Client: The target is a flowering-plant protein of the 60S acidic ribosomal protein family: MGVFSFVCKSKGGEWTAKQHEGDLEASASSTYDLQRKLVQTALSADSSGGVQSSFSLVSPTSAVFVVVIGGGGGGGFAAGGGREEEGRI

The starting minibinder has 79 residues: LSPAFLAILRRVYRLFVDVLREEGVEIRSKSFREESPTRISYRIDVPYARIRSWIEGNVLTNITDFADGTVHERTRRAQ

Co-folded model of the target and the binder:
Amino acid sequence: MGVFSFVCKSKGGEWTAKQHEGDLEASASSTYDLQRKLVQTALSADSSGGVQSSFSLVSPTSAVFVVVIGGGGGGGFAAGGGREEEGRI
Amino acid sequence: LSPAFLAILRRVYRLFVDVLREEGVEIRSKSFREESPTRISYRIDVPYARIRSWIEGNVLTNITDFADGTVHERTRRAQ
């Protein structure tokens, strides 16, 4: 089981992520693209199983993102075909 | 569910709290709950937002309700 934790910061319309206890980094122009990149980076480092992730905004410009690989149970991987909901209904 | 998922949520929760403290943000309330063997959650309230996150089965959900009325929601399914 692999756990990958990232602190994400936004500046000038760009999100940058740095791994909390490691050397992985990425950047993207959206939180969606950042999450995709971080998941792919984690999968490159650990291919032991299914993926579970959690993205949580700390503030409008900072977030925590955690990716778990091989944490038990696997299932359909929704990131490639998943949906995001933004806004209010 | 698994001890691994519980440990992961505790790590996310701790890191979230640590980042808030480093940024000087007041935490109005916070909680970490294990509601059932298949449902684990945390909630953090700060002056500008309410943050809720939970794992139910193989699905992670995170919702941030900003004080200005905007809502950011993310849902991820584990493989």

Where does it sit?

Consultant: Its first helix lies across target strands carrying V3, V7, V58, V64, V66 and V68, with polar S5, K9, Q52 and S62 nearby. A binder loop meets target V58 and S59. Every structure and outcome here comes from prediction, with nothing measured in a lab.

Client: With the start as our working design, is Y48R beneficial, detrimental or neutral?

Consultant: Detrimental, and strongly so in the prediction. Binder Y48, in that loop, rests against target V58 and S59 and hydrogen-bonds to the V58 backbone. With arginine, the binder has no reliable placement. A flexible, charged side chain probably cannot replace the ring's fit.

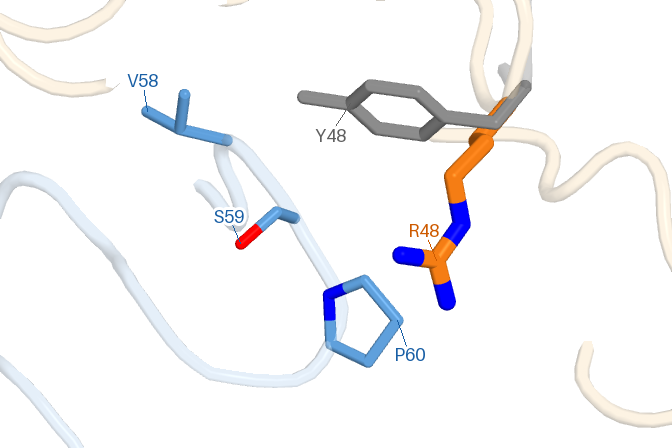
Y48R, with the old side chain gray, the new one orange, and target V58, S59 and P60 blue. Throughout, dashed lines are the polar contacts of just the one model drawn; the text goes by what most predictions agree on, which may be fewer bonds.

Client: Is Y48D favourable or unfavourable for binding?

Consultant: Very unfavourable, as modelled. Again no dependable complex emerges. Aspartate is probably too short and polar to both cover target V58 and reach its backbone. Since either charge fares badly, losing tyrosine is the likely problem. Y48 stays.

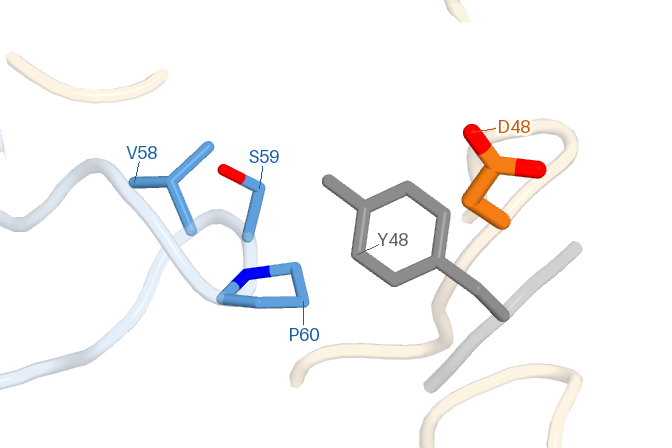
Y48D beside target V58, S59 and P60.

Client: Does A4Y reduce binding?

Consultant: Yes, it reduces predicted binding. A4, early in the binder's helix, only grazes target M1. Tyrosine reaches target M1, Q52, V68 and G71, but the binder moves, suggesting that the ring fits at the expense of the overall seating. A4 stays.

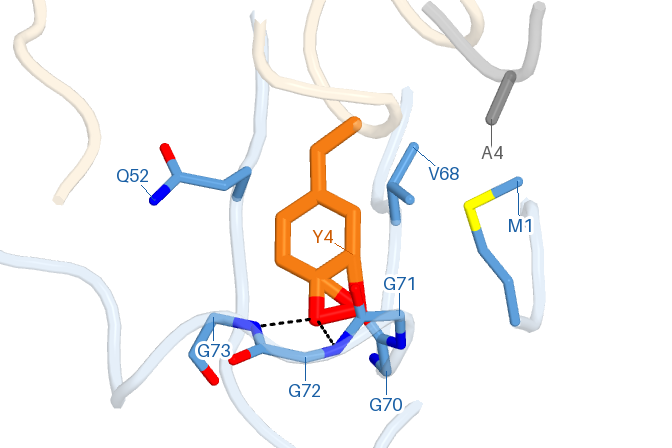
A4Y near target M1, Q52, V68 and G71, with the old binder overlaid on the new pose.

Client: Does the N62F mutant bind less or more avidly than the working design?

Consultant: Less avidly, by prediction, so N62 stays. This residue on the binder's fourth strand just brushes target S56, and the mutant's placement is uncertain. So faint a contact explains little, though the ring may be too bulky here.

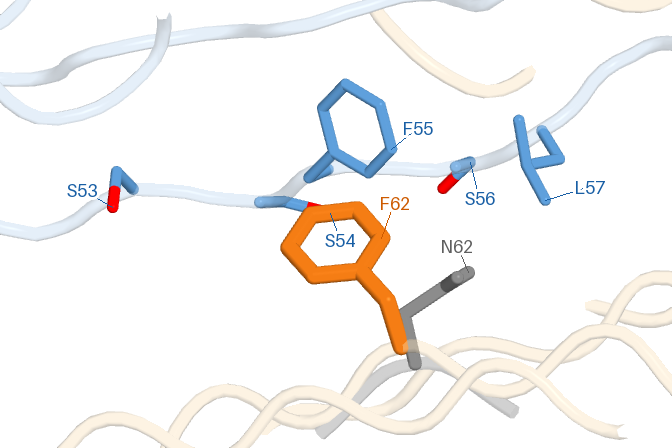
N62F overlaid on the earlier pose, beside target S53 through L57.

Client: What does R11A do to the interaction?

Consultant: It greatly tightens the predicted interaction. R11, on the binder's helix, lies against target V3 and hydrogen-bonds to S5. Alanine instead meets target V66 as the binder resettles. Binder E23 loses its salt bridge to target K9, and binder Y48 leaves target S59, but a small nonpolar side chain may seat the helix better on the valines. This mutant becomes the working design.

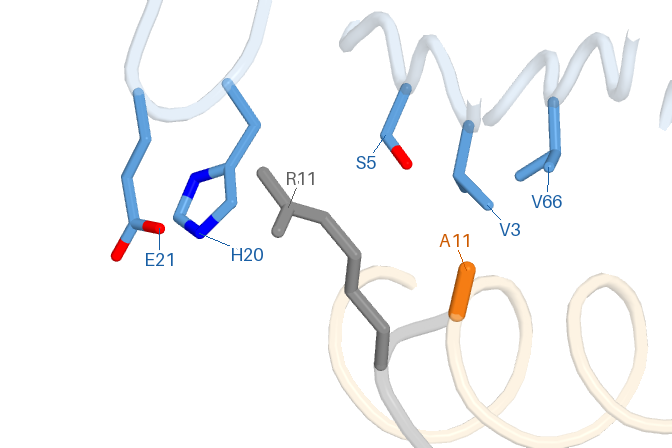
R11A among target V3, S5, H20 and V66.

Client: Choose a label for A78L: beneficial, detrimental or neutral.

Consultant: Detrimental, by a large computed margin. A78, in the binder's tail, has no steady contact, and leucine only skims target Q52. The binder shifts, gaining a backbone hydrogen bond from its Q79 to target Q52, while its A4 leaves target Q52 and V68. Binder E23 replaces E22 in pairing with target K9. The rearrangement may cost more than it returns, and the substitution is set aside.

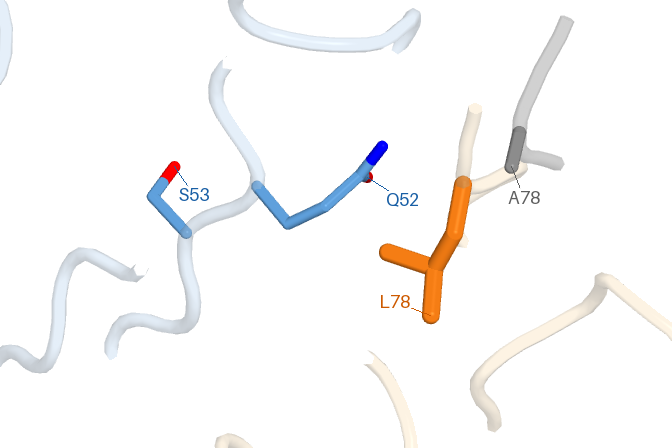
A78L near target Q52 and S53, with the old binder overlaid on the new pose.

Client: State whether I8L is favourable or unfavourable.

Consultant: Unfavourable for predicted binding. I8, on the binder's helix, nestles against target Q52, S53, S54 and V68. Leucine keeps these and adds V66, but the binder moves and its A4 loses target Q52 and V68. Isoleucine's shape seems to fit better, and it stays.

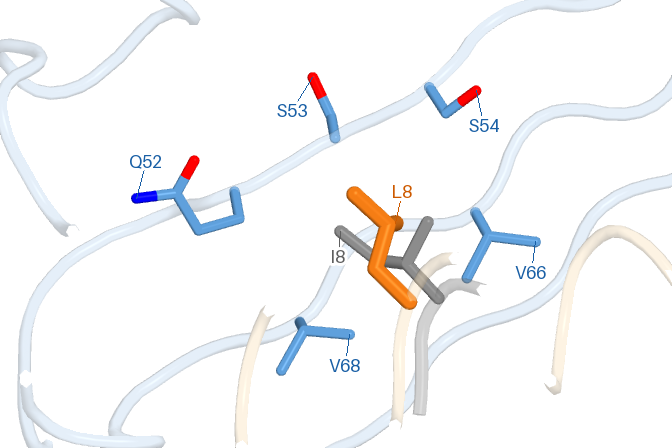
I8L with target Q52, S53, S54, V66 and V68.

Client: Does E23A reduce binding?

Consultant: Yes, a large drop is predicted. E23, on the binder's helix, hydrogen-bonds to target S62, whereas alanine holds no lasting contact. The binder shifts, and its E22 loses a salt bridge to target K9. This polar patch probably helps position the helix, so E23 stays.

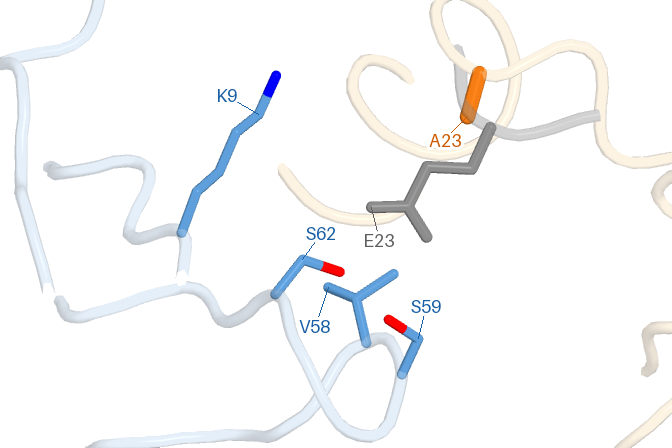
E23A near target K9, V58, S59 and S62.

Client: Is the F16S mutant a less or more avid binder?

Consultant: More avid, as computed. F16, on the binder's helix, presses on target S56, L57 and V58, while serine only brushes V58 and V64. As the binder resettles, its V12 reaches target V64, its E23 regains target K9 and its Y48 regains target S59, though its V19 and E22 each lose a contact. The ring may have obstructed a better fit. F16S joins R11A in the working design.

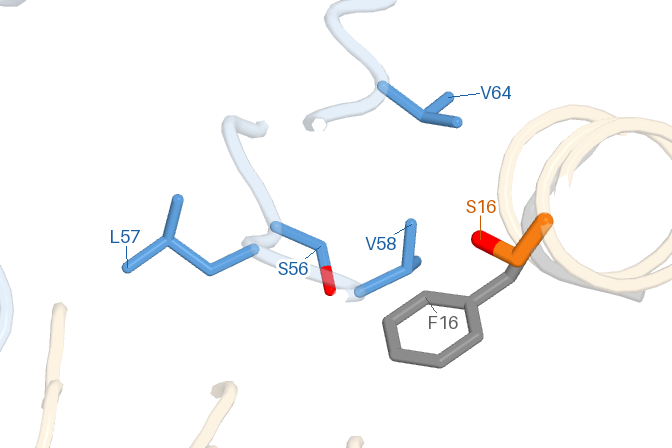
F16S facing target S56, L57, V58 and V64.

Client: Say what R76V does to the interaction.

Consultant: Nothing notable; the modelled interaction holds. R76, on the binder's fifth strand, hydrogen-bonds to the target's S53 backbone and touches its F77. Valine loses that bond but lies against target G76 and F77, and binder T75 gains a backbone bond with target R83. The trade appears even, and R76 stays.

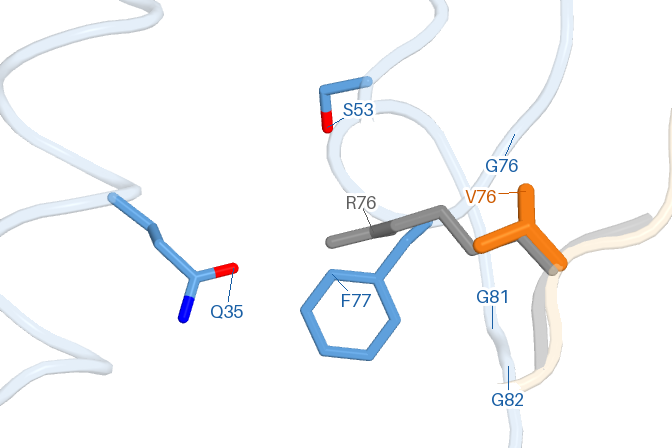
R76V near target S53, G76 and F77.

Client: Would you label L60N beneficial, detrimental or neutral?

Consultant: Neutral, in the prediction. L60, on the binder's fourth strand, scarcely reaches target S54. Asparagine hydrogen-bonds to it and contacts target F77. A new hydrogen bond may only repay the cost of taking polar groups out of water. L60 stays.

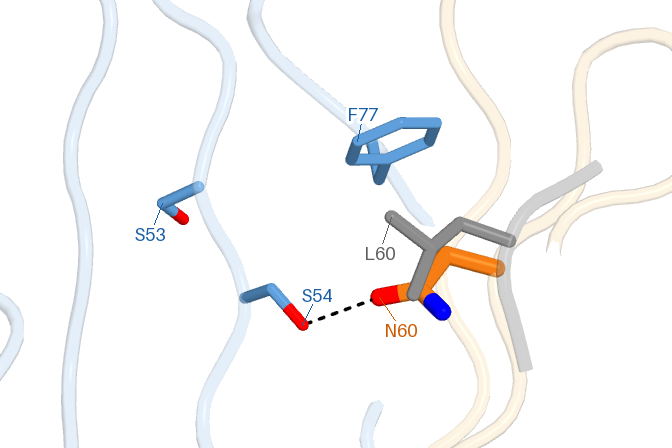
L60N beside target S53, S54 and F77.

Client: On the present working design, is A78L favourable or unfavourable?

Consultant: Favourable for predicted binding. The tail alanine now grazes target Q52 and G76, and leucine settles against Q52. Binder Q79 gains its backbone bond to target Q52 and binder I8 adds target S54 and V66, although binder A4, F5 and R76 lose contacts. Only F16S separates this from the earlier A78L mutant, so the reseated binder probably puts leucine in a more useful place. A78L is carried forward.

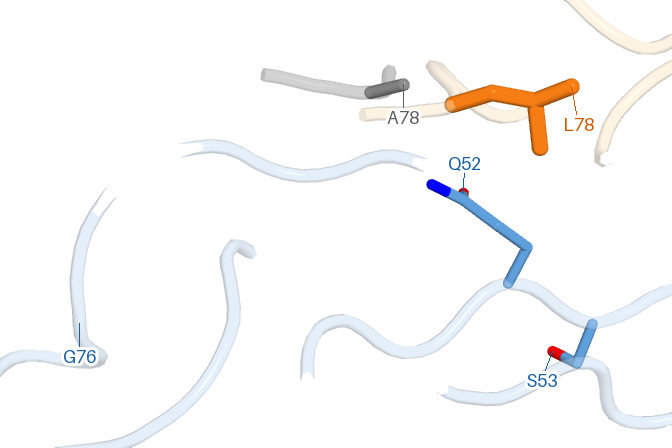
A78L with target Q52, S53 and G76.

Client: Does R76T reduce binding?

Consultant: No, binding is expected to hold. Binder R76 hydrogen-bonds to target S53, and threonine finds no steady partner. Together with the valine result, this suggests the arginine contributes little. The working design is unchanged.

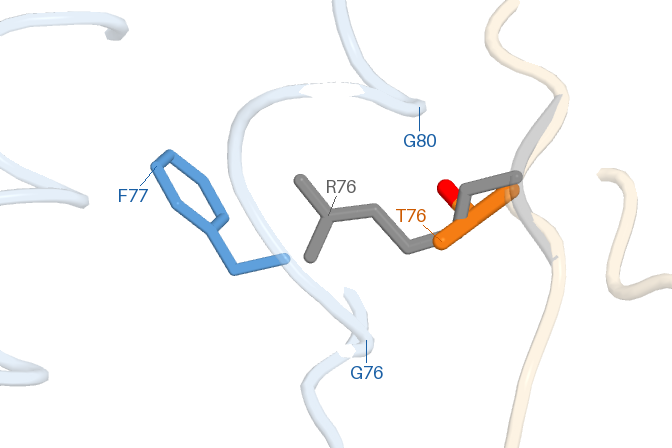
R76T near target G76, F77 and G80, with the old binder overlaid on the new pose.

Client: Does the Y42V mutant bind less or more avidly?

Consultant: About equally, by prediction. Y42, on the binder's second strand, lightly touches target S56, and valine has no persistent contact. Binder N62 gains packing on target F55 and S56, while binder I8 loses some. The ring appears peripheral, and Y42 stays.

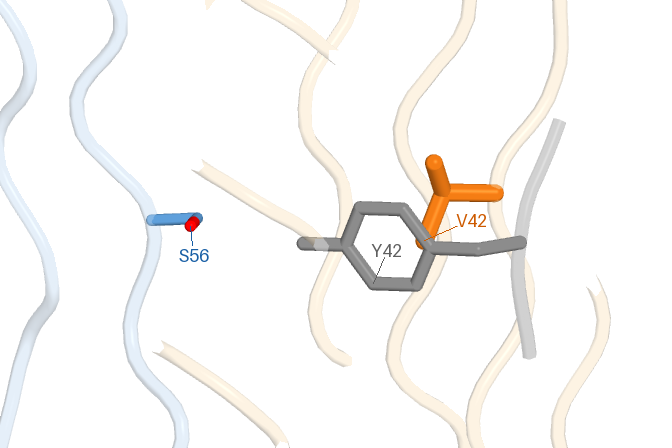
Y42V near target S56.

Client: What does L15Y do to the interaction?

Consultant: It loosens the modelled interaction. L15, on the binder's helix, fits among target S5, V7, H20 and V64. Tyrosine loses V7, and new polar contacts from binder R74 and R76 do not make up the difference. The site seems to prefer a smaller, aliphatic side chain, so L15 stays.

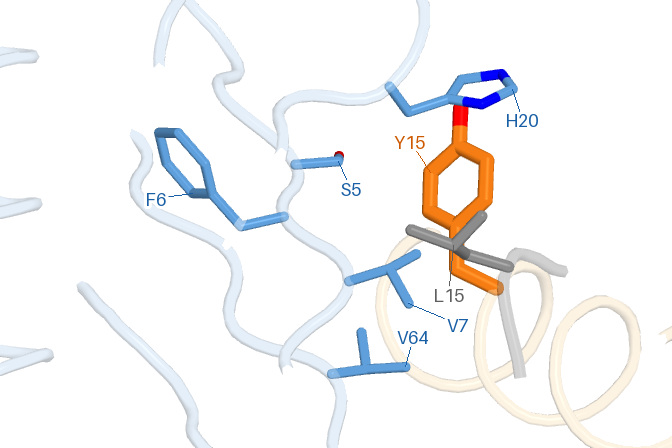
L15Y among target S5, V7, H20 and V64.

Client: Is I8E beneficial, detrimental or neutral?

Consultant: Detrimental, as computed. Glutamate keeps most of isoleucine's neighbours and hydrogen-bonds to target Q52, S53 and S54, but loses V66. The binder shifts, and its L60 and N62 let go of target S54. Placing a charge against target V68 probably costs more than the bonds supply. I8 stays.

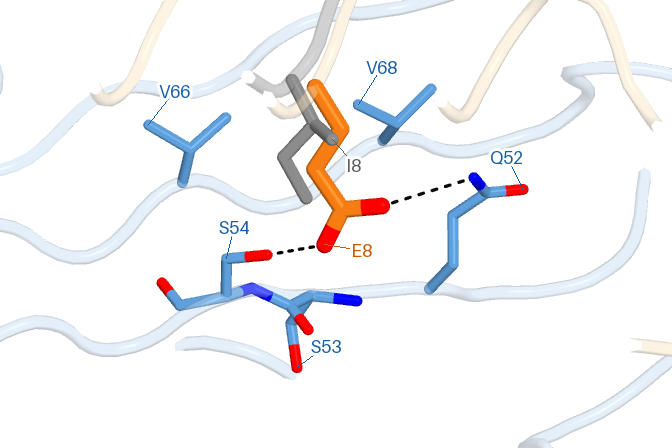
I8E with target Q52, S53, S54, V66 and V68.

Client: State whether I51Y is favourable or unfavourable.

Consultant: Highly unfavourable, in the prediction. I51, on the binder's third strand, rests on target V58. Tyrosine keeps that contact and bonds to the V58 backbone, but binder N62 and T64 lose their hydrogen bonds to target S54, F55 and L57. The larger ring may disrupt the fit along that target strand. I51 stays.

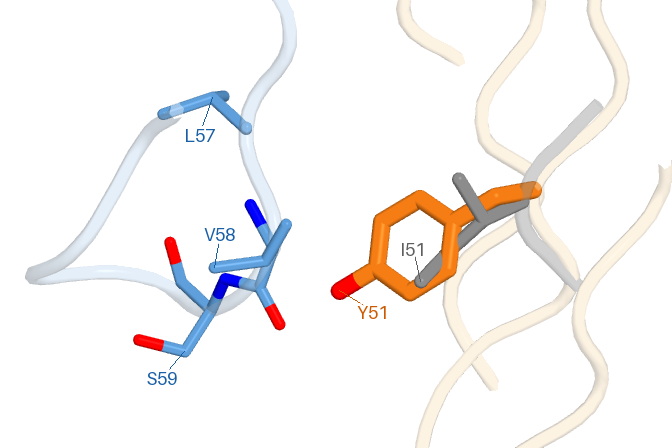
I51Y near target L57, V58 and S59, with the old binder overlaid on the new pose.

Client: Which design ranks highest overall?

Consultant: The one carrying R11A, F16S and A78L, which has a confidently modelled interface and is predicted to bind far better than the start: LSPAFLAILRAVYRLSVDVLREEGVEIRSKSFREESPTRISYRIDVPYARIRSWIEGNVLTNITDFADGTVHERTRRLQ

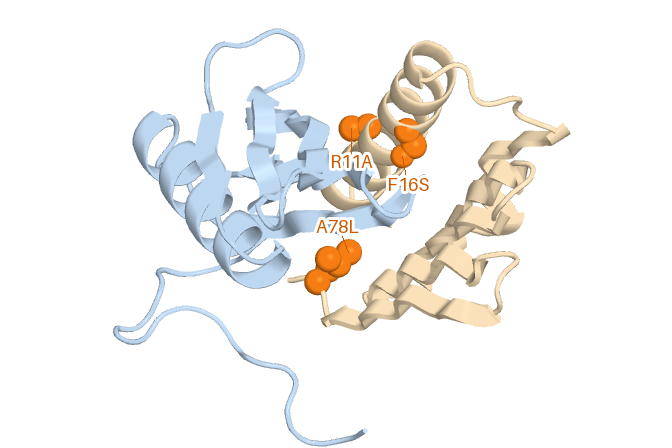
The final complex, with the target pale blue, the binder pale orange, and the R11A, F16S and A78L side chains as orange spheres.

Client: What does this target want from a binder?

Consultant: The predictions favour a helix that lays aliphatic side chains, I8, V12, L15, V19 and L20, on the target's valines, with small residues at binder positions 11 and 16. They favour binder E23 for target K9 and S62, and binder Y48 and I51 around target V58.

In the final model, binder N62 and T64 hydrogen-bond along target S54, F55 and L57, while binder F66 and H72 cover L57, though of these only N62 is tested by substitution. Leucine at binder position 78 helps only in the background containing F16S. The substitutions at binder positions 42, 60 and 76 make little difference.

On the binder, the predictions argue against aromatic rings at 4, 15, 51 and 62, leucine or glutamate at 8, a charge at 48, and trimming E23 to alanine. They favour side chains that let the whole binder sit well over those that merely add local contacts.